The target was a DUF5615 domain-containing protein from Actinomycetes.

Target sequence: MRCRFWPPRKLLIDECLSARLCGLLAEIGHDAVHVGDLGLLGKPDADVMAAAKEDERVVISADTDFGELLAKSGAALPSVVLLRRPGKTPEEQAAVLKATQ

Starting minibinder sequence: QEYKVERLDVPASEKSYKKVFLESLKFIKKLDKLDLPSPTMFDISYDKKKRRIIIYLTLKGKGVEEAIKLFKKFKKKVKKILQ

Predicted structure:
Amino acid sequence: MRCRFWPPRKLLIDECLSARLCGLLAEIGHDAVHVGDLGLLGKPDADVMAAAKEDERVVISADTDFGELLAKSGAALPSVVLLRRPGKTPEEQAAVLKATQ
Amino acid sequence: QEYKVERLDVPASEKSYKKVFLESLKFIKKLDKLDLPSPTMFDISYDKKKRRIIIYLTLKGKGVEEAIKLFKKFKKKVKKILQ
Repeated sequence: MRCRFWPPRKLLIDECLSARLCGLLAEIGHDAVHVGDLGLLGKPDADVMAAAKEDERVVISADTDFGELLAKSGAALPSVVLLRRPGKTPEEQAAVLKATQ
Repeated sequence: QEYKVERLDVPASEKSYKKVFLESLKFIKKLDKLDLPSPTMFDISYDKKKRRIIIYLTLKGKGVEEAIKLFKKFKKKVKKILQ
């Protein structure tokens, strides 16, 4: 019997990560969009968090500032996945997420 | 060569999730001081329907043993918060 630990999710990919990650995440079952696709490039982290919450997406980022925003507000959503060492390529980034599934 | 996936999945209220989330930020600061492999992923979330906190740490390579030891200490703190 195999359990899926990390389920398929709706994801919002932060500016610090490549939009190419969206296609790679789609290959492993996620619905991923990039902040660039939503017109959010260069916008404050709070705007990215608000968009993610409204669209029920999990934010994927290497930036701990998103976690600090949640702590400051006391909010449970949106969830943020933190790549603490993101790797050099979107392929490496997708691989760690795939391994978690 | 193979990814290690460390997981914690526990019942909790949404109110207690805030306390656990603050502890997770302390854990992340400690984790960042280690010479972590690339990539390393940390995920903490609250499942409101199931009323559960779900946490993942995923990594491979050098530094895995120290990171896992630190995660085990973090898990103990989480369980104490939830008592």

Nothing was measured: all structures and effects on binding were computed.

## Mutant 1

Leu36→Tyr changed a binder loop residue resting against target Arg85, and Thr58→Ile a third-strand residue that touched target Val96 and hydrogen-bonded to Thr100. Predicted binding stayed about where it was, so the starting design remained the running best. Tyr36 made a backbone hydrogen bond to Arg85, while Ile58 traded its hydrogen bond for nonpolar contact.

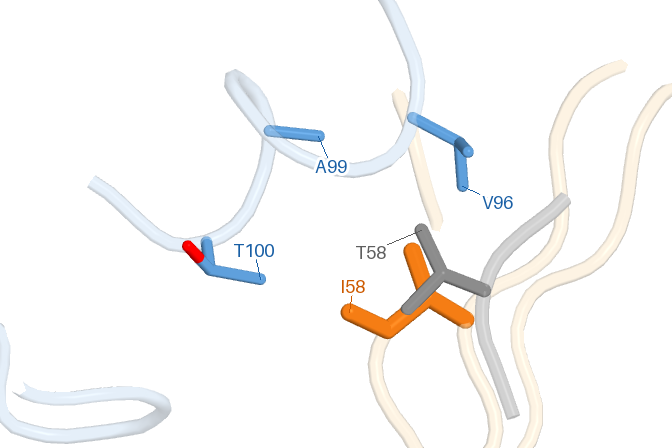
Thr58→Ile near target Val96, Ala99 and Thr100, with the old side chain gray, the new one orange and target residues blue. Each close-up shows one of several predicted models, with close polar atoms joined by dashes; the description keeps to bonds found in a majority of the models.

## Mutant 2

Leu34→Tyr altered a loop residue with a backbone hydrogen bond to target Arg85. The mutation strengthened predicted binding and was carried forward. Tyr34 had no persistent target contact, so any benefit was probably indirect: binder Tyr17 shifted from target Ala76 to Leu77 and Pro78.

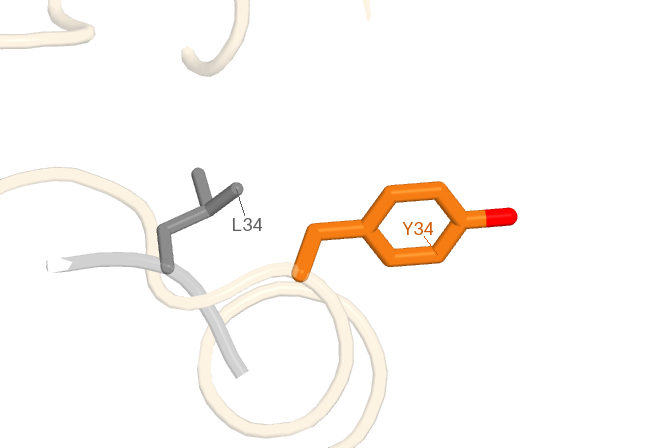
Leu34→Tyr, with no target residue near enough to be drawn.

## Mutant 3

Ser45→Glu replaced a second-strand residue touching target Ser79. Given this mutation, the design was expected to bind less well than the running best, and it was dropped. Glu45 gained a hydrogen bond to target Trp6 and a salt bridge with Arg9, but binder Asp43 already engaged both, and the neighboring carboxylates may have competed.

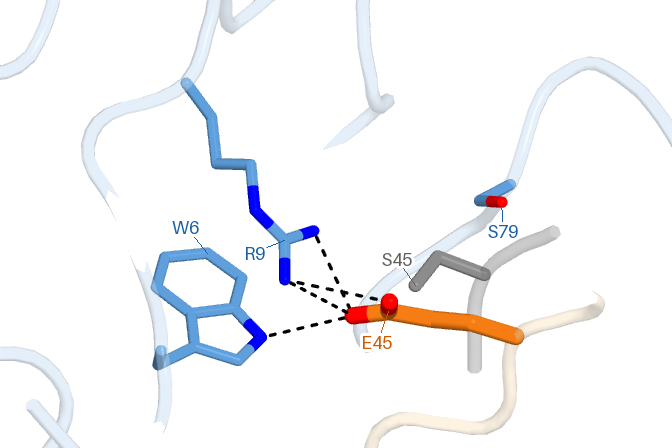
Ser45→Glu near target Trp6, Arg9 and Ser79.

## Mutant 4

Tyr34→Leu reverted the loop residue lacking steady contacts. Asp43→Ala removed a second-strand carboxylate that hydrogen-bonded to target Trp6, paired with Arg9 and touched Val81. Predicted binding improved, and both were kept. Leu34 regained its bond to Arg85, and Ala43 touched only Val81. Since this mutant differed from the start only at position 43, the gain over the start belonged to alanine. Burying a charge beside Val81 may have cost more than its polar bonds repaid.

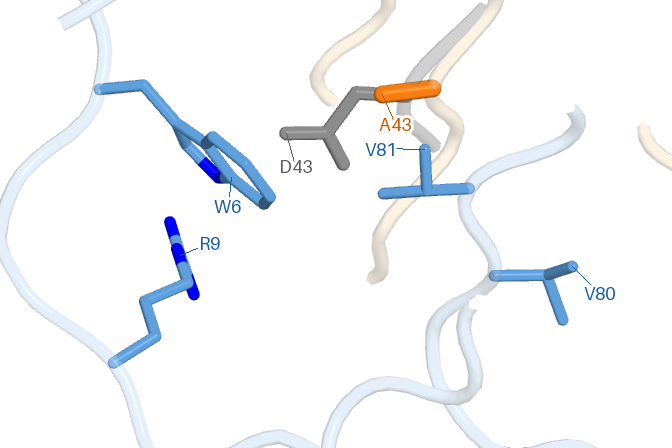
Asp43→Ala near target Trp6, Arg9, Val80 and Val81.

## Mutant 5

Ser45→Glu again replaced the serine touching target Ser79, now alongside Ala43 and Leu34. It left predicted binding essentially unchanged and was not retained. Glu45 bonded to target Trp6 and Arg9 while keeping the Ser79 contact. The earlier penalty had disappeared, consistent with competition from Asp43, although position 34 also differed.

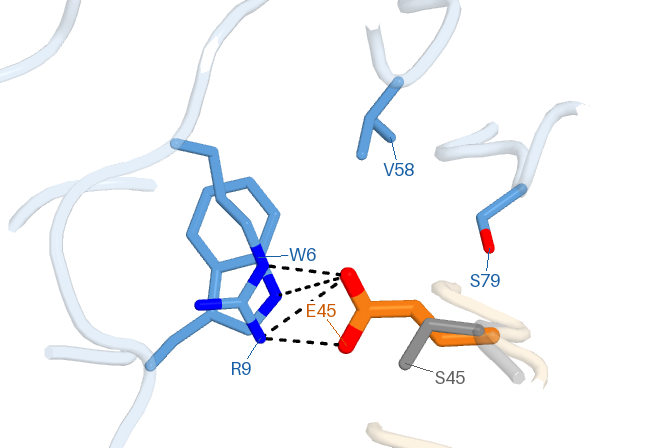
Ser45→Glu near target Trp6, Arg9, Val58 and Ser79.

## Mutant 6

Val5→Ile enlarged a first-strand residue in contact with target Thr100. Given this mutation, the design was expected to equal the running best, which stood. Ile5 only grazed target Ala99 and Thr100, so the extra carbon apparently found little surface to cover.

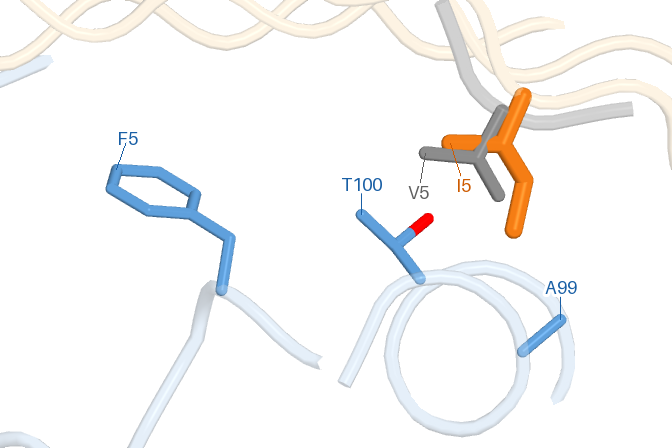
Val5→Ile near target Phe5, Ala99 and Thr100.

## Mutant 7

Thr40→Met changed a second-strand residue that lay against target Arg84 and hydrogen-bonded to it backbone to backbone. Predicted binding held level, and threonine was kept. Met40 preserved both interactions, as might be expected where strand pairing depends on the main chain.

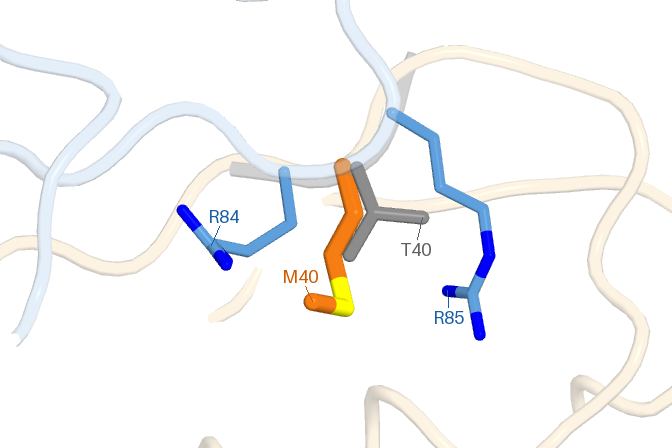
Thr40→Met near target Arg84 and Arg85.

## Mutant 8

Tyr17→Ile replaced a first-helix residue that touched target Leu77 and hydrogen-bonded to the Pro78 backbone, while Ser45→Glu replaced the serine beside target Ser79. The pair strengthened predicted binding and entered the running best. Ile17 settled against target Ala76, and Glu45 again bonded to Trp6 and Arg9. Because Glu45 alone had been neutral in this background, the gain pointed to Ile17, by itself or with Glu45. A compact hydrophobe may fit this target loop better.

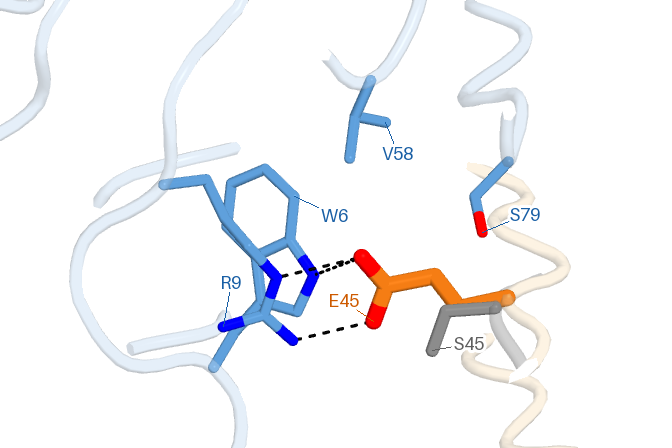
Ser45→Glu near target Trp6, Arg9, Val58 and Ser79.

## Mutant 9

Met41→Leu altered a second-strand residue nestled among target Trp6, Val81, Leu83, Val96, Leu97 and Thr100. The mutant was expected to match the running best and was not adopted. Leu41 no longer reached Trp6 or Thr100 but covered the rest, suggesting that the aliphatic center of this patch mattered most.

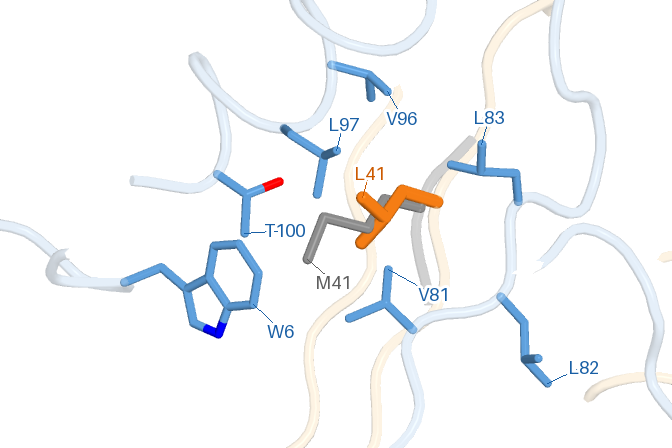
Met41→Leu among target Trp6, Val81, Leu83, Val96, Leu97 and Thr100.

## Mutant 10

Thr40→Trp changed the residue paired with the target Arg84 backbone, and Glu45→Phe the one bonded to target Trp6 and Arg9 and touching Ser79. Predicted binding stayed about the same, and neither was kept. Trp40 maintained the pairing and leaned on Arg84. Phe45 spread over target Trp6, Arg9, Val58, Ser79 and Val81, perhaps making up for the lost polar bonds.

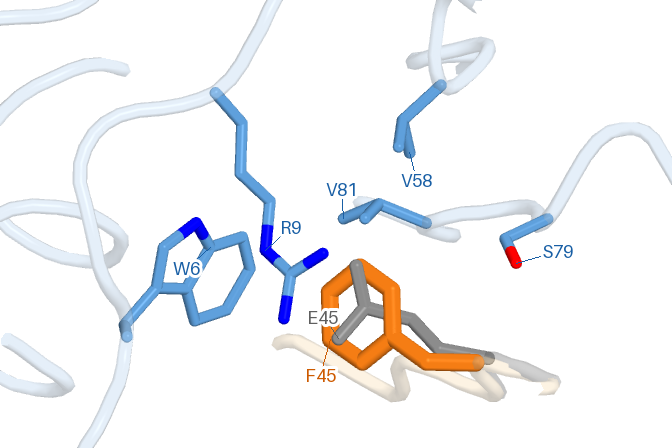
Glu45→Phe near target Trp6, Arg9, Val58, Ser79 and Val81.

## Mutant 11

Lys18→Gln replaced a first-helix residue lying against target Ala71 and Gly74. It left predicted binding much as before, and lysine stayed. Gln18 kept these contacts and added a hydrogen bond to the Ala71 backbone, which may merely have replaced one to water.

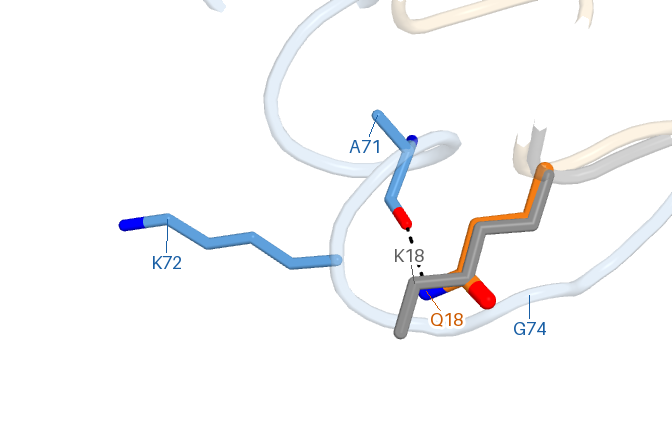
Lys18→Gln near target Ala71, Lys72 and Gly74.

## Mutant 12

Tyr3→Met changed a loop residue covering target Val96 and Ala99, and Ala43→Leu enlarged the residue facing target Val81. Given these mutations, predicted binding fell short of the running best, and both were discarded. Met3 additionally reached target Ala95 and Leu43 reached Trp6, but binder Met41 lost Trp6 and Thr100. Leu43 may have crowded it, although losing the aromatic ring at position 3 could also have been responsible.

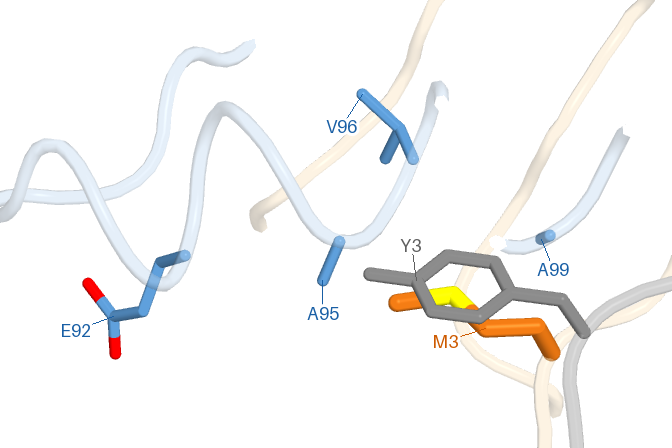
Tyr3→Met near target Glu92, Ala95, Val96 and Ala99.

## Mutant 13

Ser38→Pro replaced a loop residue that brushed target Arg84 and Arg85, and Glu45→Gln neutralized the partner of target Arg9. Predicted binding worsened, and the running best stood. Pro38 rested against Arg85, while Gln45 kept target Trp6 and Ser79 but lost the salt bridge. Either that uncompensated loss or a stiffer loop could explain the decline.

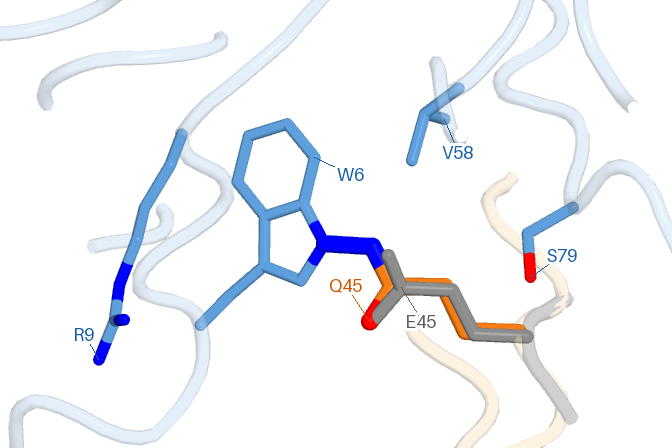
Glu45→Gln near target Trp6, Arg9, Val58 and Ser79.

## Mutant 14

Phe21→Ile changed a first-helix residue touching target Leu70 and Ala71, and Thr58→Val removed the hydroxyl bonded to target Thr100, beside Val96. Together they strengthened predicted binding and were carried forward. Ile21 also reached target Gly67, and binder Val58 made nonpolar contact with Val96 and Thr100. Both may have fitted the target helices more closely, but neither was tested alone.

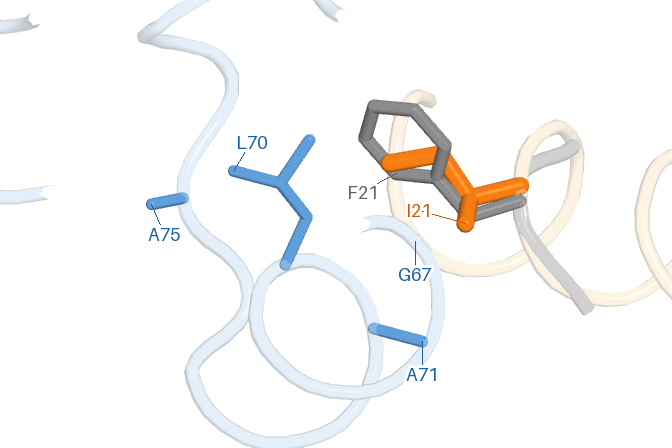
Phe21→Ile near target Gly67, Leu70, Ala71 and Ala75.

## Mutant 15

Val5→Phe enlarged a residue that now only skimmed target Ala99, and Glu45→Ala truncated the one engaging target Trp6, Arg9 and Ser79. The mutant was expected to bind far less well than the running best and was rejected. Binder Phe5 met Ala99 and Thr100, while Ala45 retained only Trp6. Binder Met41 lost Trp6 and binder Val58 lost Thr100. The bulky ring, the missing polar bonds or both may have loosened the interface.

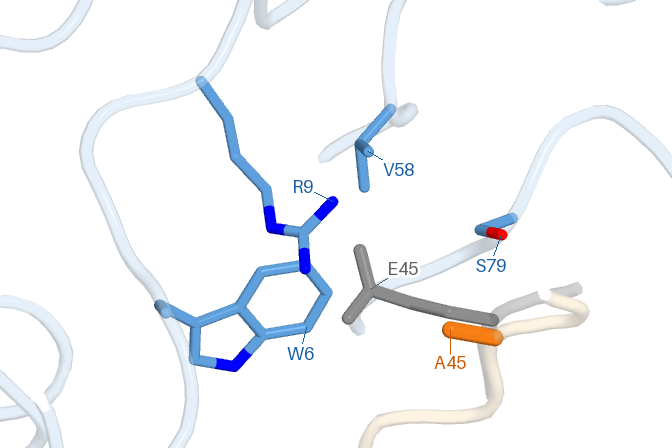
Glu45→Ala near target Trp6, Arg9, Val58 and Ser79.

## Mutant 16

Phe42→Ile replaced a second-strand residue whose backbone paired with target Leu82. Predicted binding stayed where it was, and phenylalanine was retained. Ile42 preserved the pairing and touched target Arg84, while binder Ala43 lost Val81, possibly an even trade.

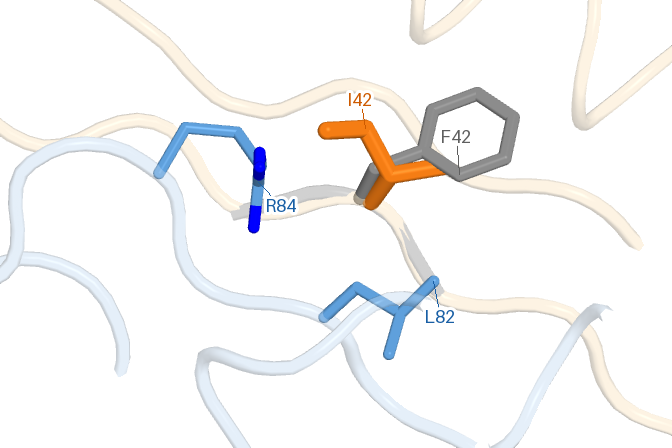
Phe42→Ile near target Leu82 and Arg84.

## Final design and target preferences

Mutant 14 was the best overall and was predicted to bind far better than the start. It carried Tyr17→Ile, Phe21→Ile, Asp43→Ala, Ser45→Glu and Thr58→Val.

Final sequence: QEYKVERLDVPASEKSIKKVILESLKFIKKLDKLDLPSPTMFAIEYDKKKRRIIIYLVLKGKGVEEAIKLFKKFKKKVKKILQ

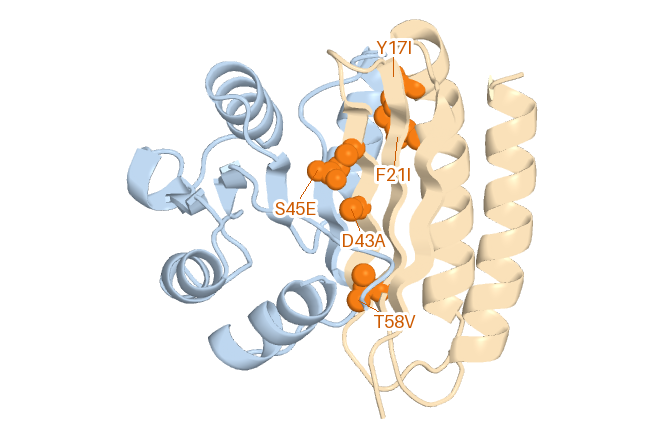
The final complex, with the target pale blue, the binder pale orange and side chains differing from the start as orange spheres.

The predictions favored a binder strand paired through positions 40, 42 and 44 with target Arg84, Leu82 and Val80, with latitude in the side chains at 40 and 42. This strand was best served by methionine or leucine at 41 for the hydrophobic patch, and by small, uncharged alanine at 43. Position 45 accommodated glutamate reaching target Trp6 and Arg9 once Asp43 was gone, or possibly phenylalanine.

Around the strand, the best design placed compact hydrophobes at 17, 21 and 58 against target Ala76, the Gly67–Ala71 helix face and Val96/Thr100, respectively. It also kept binder Tyr3 over target Val96 and Ala99, and binder Asp32 paired with target Arg84.

The predictions argued against aspartate at 43, especially alongside Glu45. Less certainly, because they were tested only in pairs, they disfavored Met3 with Leu43, Pro38 with Gln45 and, most strongly, Phe5 with Ala45. An added hydrogen bond or salt bridge did not by itself ensure better predicted binding.